The binder covers a mostly helical patch near the N-terminus of UDP-4-amino-4,6-dideoxy-N-acetyl-beta-L-altrosamine N-acetyltransferase from Bacillaceae. This surface, which also takes in a loop, presents tryptophans and prolines alongside charged side chains.

Target sequence: MDEFRLRDVERADLPMIWKWRNAEHIRIHMYHDQWIPWEDHVSWFERDQQNPSSYTKLFIYKERPIGVVRFTNIDQKQGTCEWGFYIGDREAPKGAGTAMGMLGLDFMFETVGIRKVCAEVLDVNVASLRFHEKLGFVPEGRLIEQIVREGKFIDVIPMGLFKDGWLKRREILKRGQDDGNRNHRKKGRS

The starting design is a helical minibinder of 64 residues: MSEEKKKLVDELKKAMLDVFEKIVQEVAEIAKATGASKEEPKEWDQGLIKLYEGMEEILRALRR

Every structure and binding effect described here is computed, not measured. Each variant is built on and compared with the template, meaning the best design so far.

Up, down, or flat: binding after Y52L?

Prediction: Flat. On the binder's second helix, Y52 rests against target P15 and M16, while leucine reaches only P15. A salt bridge from binder K38 to target D40 also disappears. Neither that bridge nor the aromatic ring seems essential.

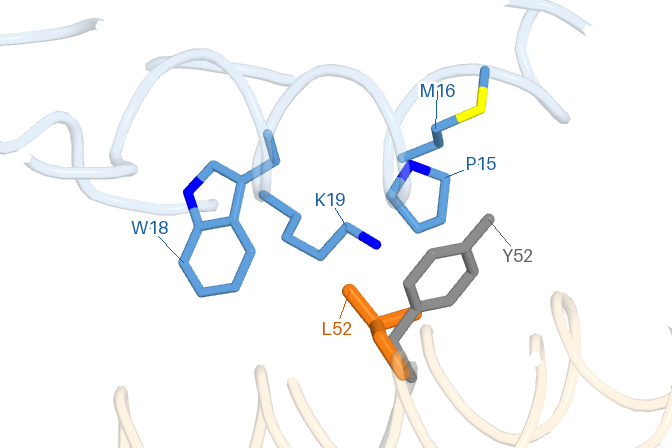
Y52L beside target P15, M16, W18 and K19, with the old side chain gray, the new one orange and target residues blue. Each close-up shows one of several predicted models, with close polar atoms joined by dashes; the discussion ignores those that don't recur across predictions.

Does L17G confer improved recognition of the target?

Prediction: No; modelled recognition is unaffected. L17, on the first helix, leans on target A12. Glycine gives up that contact, and the bridge from binder K38 again opens. The tolerance suggests that this small hydrophobic contact contributes little.

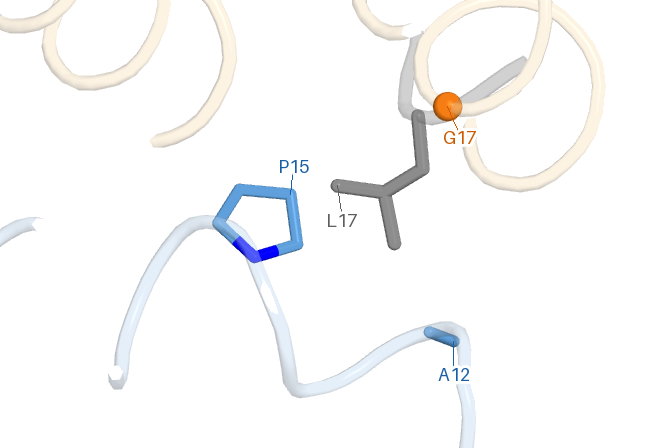
L17G with target A12 and P15.

What is your call on D45I: keep, cut, or indifferent?

Prediction: Cut; expected binding worsens. D45, on the second helix, lies against target W35. With isoleucine, the binder cannot be placed reliably, so there are no new contacts to interpret. A hydrophobic side chain is apparently not always the better neighbour for a tryptophan.

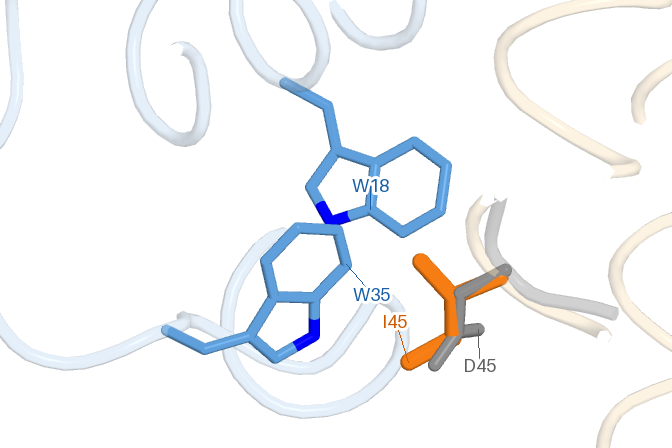
D45I, overlaid on the template's pose, with target W18 and W35.

What is the expected affinity change for the E56D variant?

Prediction: None to speak of. E56, on the second helix, forms a salt bridge with target K19. Aspartate keeps the charge but is shorter and makes no lasting contact. Binder K38 also loses its bridge. Such ion pairs may be worth little because water competes for them.

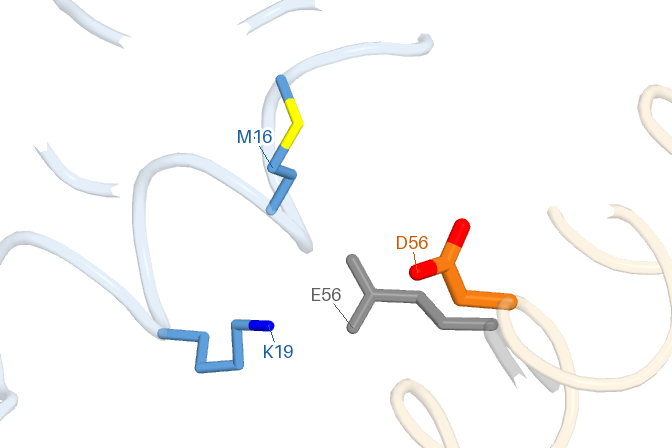
E56D with target M16 and K19.

Is binding up, down, or flat after Q46E?

Prediction: Flat. Q46, on the second helix, only grazes target W35, and glutamate finds no stable partner. The bridge from binder K38 is absent here too. Position 46 seems to have had little to lose.

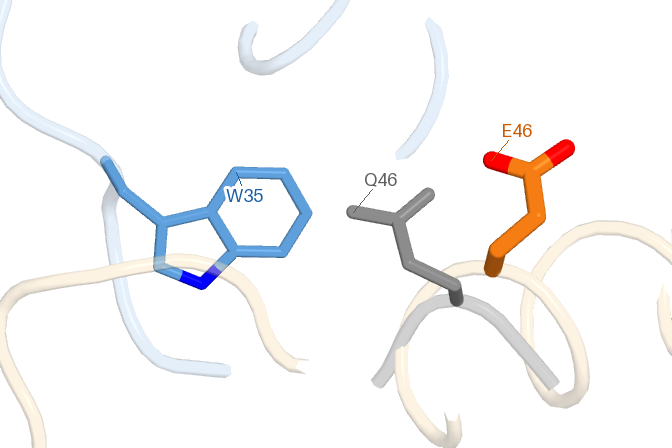
Q46E with target W35.

Does V24F improve recognition of the target?

Prediction: No; computed recognition is about the same. V24, on the first helix, meets target W38, and phenylalanine extends to E39 as well. Elsewhere, binder D45 gains contact with target W18, while binder K38 loses its bridge. Touching more of the target brings no net benefit here.

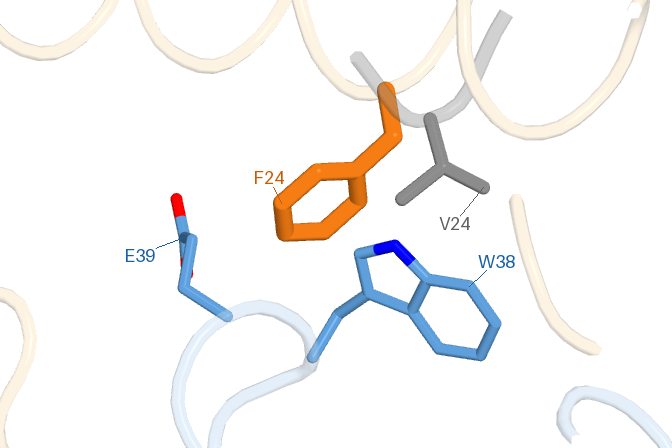
V24F with target W38 and E39.

Keep, cut, or indifferent: what is your call on Y52F+E53R?

Prediction: Cut; modelled binding worsens. In the template, Y52 covers target P15 and M16, and its neighbour E53 lies against target K19. The variant has no dependable placement. Repulsion between the new arginine and that lysine is plausible, especially as position 52 tolerates leucine, but neither change is tested alone.

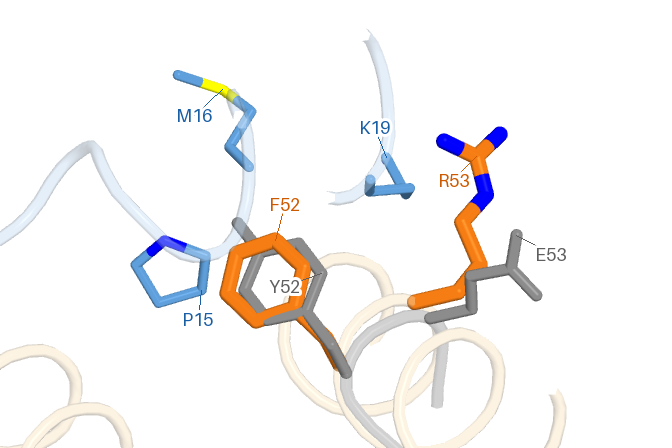
Y52F+E53R with target P15, M16 and K19.

What affinity change is expected for F20G+P41Y?

Prediction: A large decrease. F20, on the first helix, sits against target P15 and W38, while P41, on the second, meets target W35. No trustworthy bound arrangement emerges for the variant. Glycine removes an aromatic surface and may loosen the helix, and tyrosine may crowd the target loop; either could be responsible.

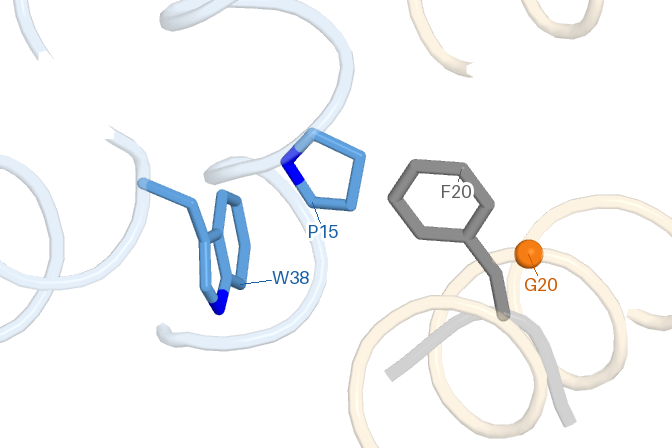
F20G with target P15 and W38.

Up, down, or flat: binding after V24A?

Prediction: Up, by a large margin, and this variant becomes the template. Alanine touches target W38 just as valine does, so the contacts do not explain the gain. Alanine favors helices more than valine or phenylalanine and may let this helix settle better against the tryptophan. Size alone is an incomplete explanation, since phenylalanine does no worse than valine.

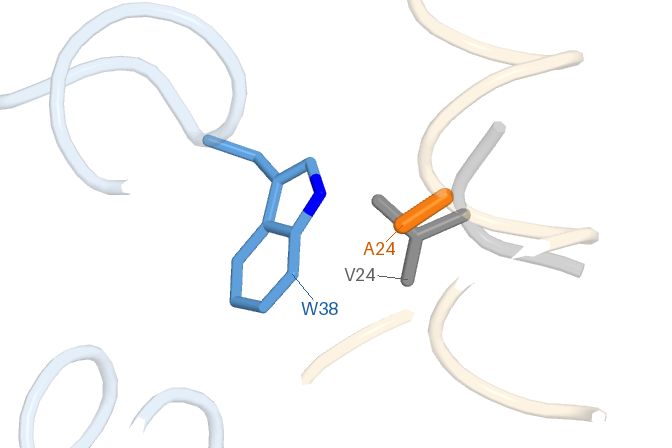
V24A with target W38.

Does R60E confer better recognition of the target?

Prediction: No; expected recognition is unaffected. Position 60 lies near the end of the second helix, where neither arginine nor glutamate holds a contact with the target. That probably explains why reversing the charge matters so little.

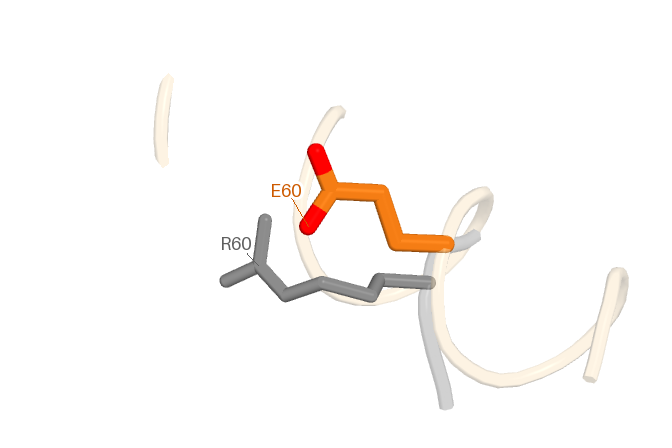
R60E, with no target residue close enough to draw.

Make a call on E21F: keep, cut, or indifferent?

Prediction: Keep; computed binding improves, and F21 joins A24 in the template. E21, on the first helix, forms a salt bridge with target R11. Phenylalanine gives up the charge pairing but still touches R11 and also reaches target L14, P15 and W38. Binder D45 gains a hydrogen bond to target W35. Covering this largely nonpolar patch appears to outweigh the lost bridge.

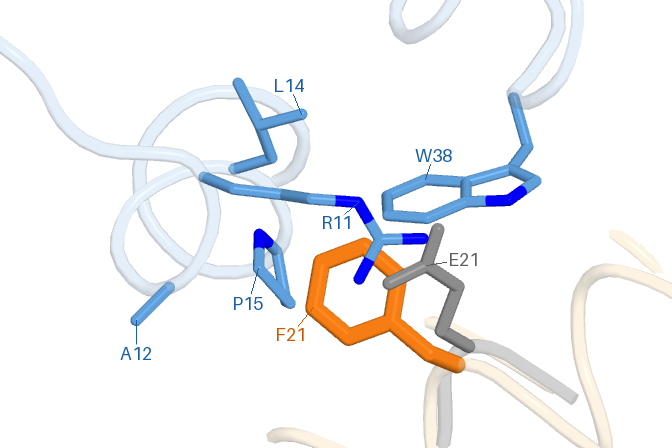
E21F with target R11, A12, L14, P15 and W38.

What is the expected affinity change for E29N?

Prediction: None to speak of. Neither side chain at this first-helix position engages the target consistently. A salt bridge appears between binder K32 and target E39, without evident benefit.

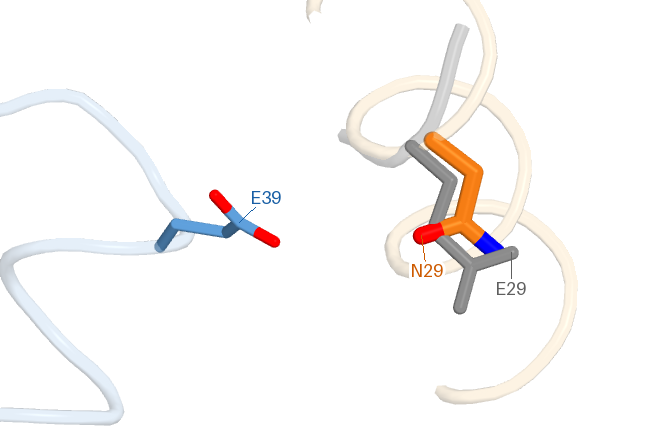
E29N with target E39.

Does binding go up, go down, or stay flat after A28V+P41I?

Prediction: Up, and both changes enter the template. Valine keeps the contact that A28 makes with target E39, while isoleucine at 41 rests on target P37 instead of W35. Binder K32 pairs with target E39, and binder K42 meets target W35, though it also nears the like charge of target R27. Larger nonpolar side chains may fit more snugly, and removing proline may help the helix, but the credit cannot be divided.

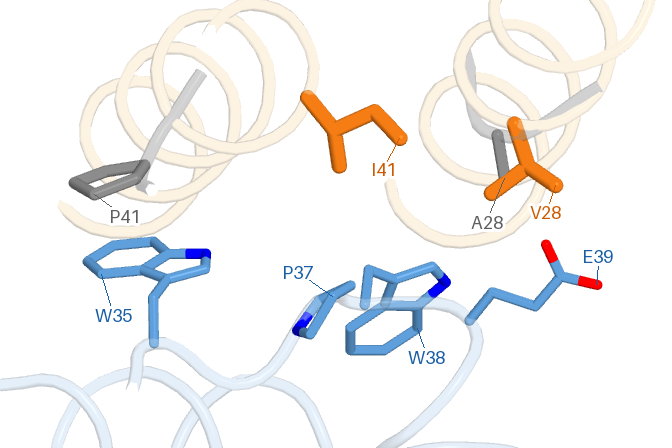
A28V+P41I with target W35, P37, W38 and E39.

Is the target better recognized with L48M+Y52F?

Prediction: No; modelled recognition is about the same. On the second helix, methionine lies against target W18 as leucine does, and phenylalanine retains tyrosine's contacts with target P15, M16 and K19. The hydroxyl seems dispensable, which adds to the suspicion that E53R causes the loss in Y52F+E53R.

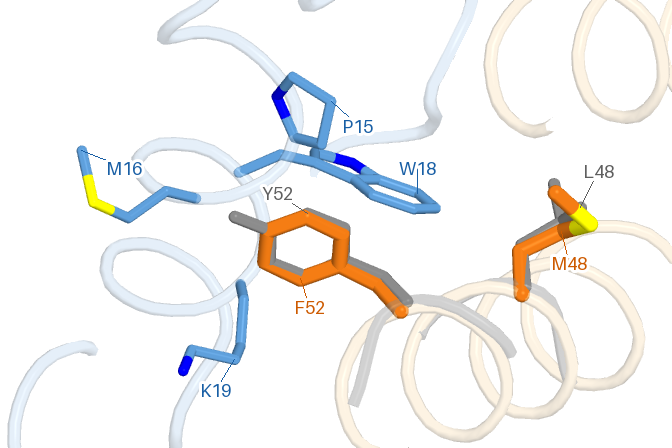
L48M+Y52F with target P15, M16, W18 and K19.

What is your call on D45I in the current template: keep, cut, or indifferent?

Prediction: Cut; expected binding worsens greatly. Here D45 sits against target W18 and W35 and forms hydrogen bonds to W35 and the backbone of W38. Isoleucine still touches W18 and W35 and adds target P37, but its side chain cannot hydrogen bond. Binder I41 loses target P37, and binder I49 loses target W35. Binder V28 gains target W38 and binder K42 no longer sits near target R27, yet these shifts do not compensate. The aspartate's polar contacts probably anchor the helix, in keeping with isoleucine's poor showing in both templates.

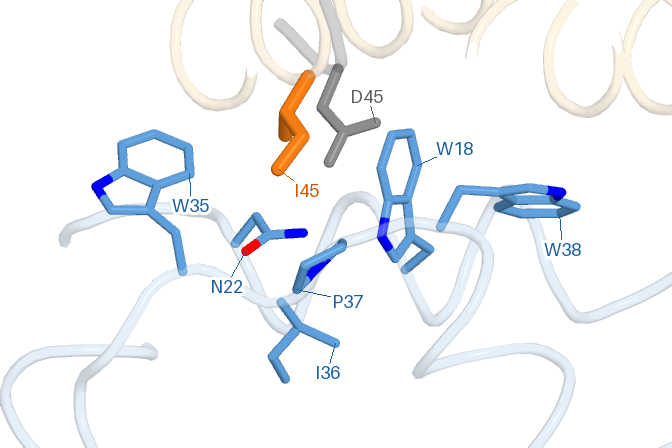
D45I with target W18, N22, W35, I36, P37 and W38.

The best design overall carries E21F+V24A+A28V+P41I. It is predicted to bind far better than the start, and its interface is modelled with confidence.

Final sequence: MSEEKKKLVDELKKAMLDVFFKIAQEVVEIAKATGASKEEIKEWDQGLIKLYEGMEEILRALRR

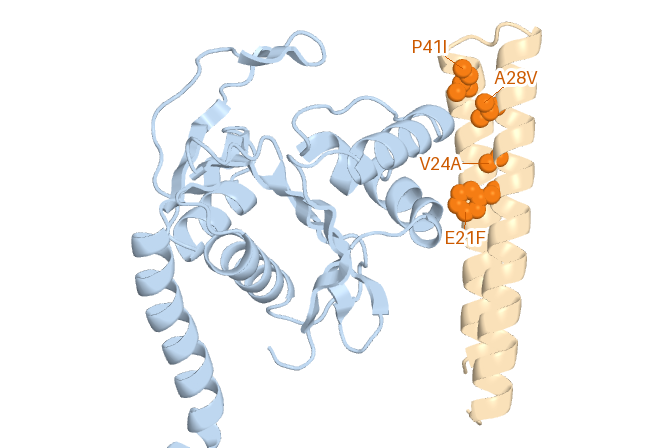
The final complex, with the target pale blue, the binder pale orange and side chains that differ from the start as orange spheres.

For this target, the predictions favor a nonpolar face with a polar anchor. On the binder's first helix, that means aromatic F20 and F21 over target P15 and W38, with alanine at 24 beside W38. On the second, it means aspartate at 45, hydrogen bonded to target W35 and the W38 backbone. Binder V28 and I41 are favored as a pair, against target E39 and P37. Hydrophobic side chains at binder positions 48, 49 and 52 cover target P15, M16, W18 and K19, with some freedom at 48 and 52; position 49 is untested.

The predictions give little weight to the salt bridges from binder K32, K38 and E56, or to the changes tried at 17, 29, 46 and 60. They argue against isoleucine at 45 and against the pairs F20G+P41Y and Y52F+E53R, which suggests caution about stripping the ring from position 20 or placing a positive charge beside target K19.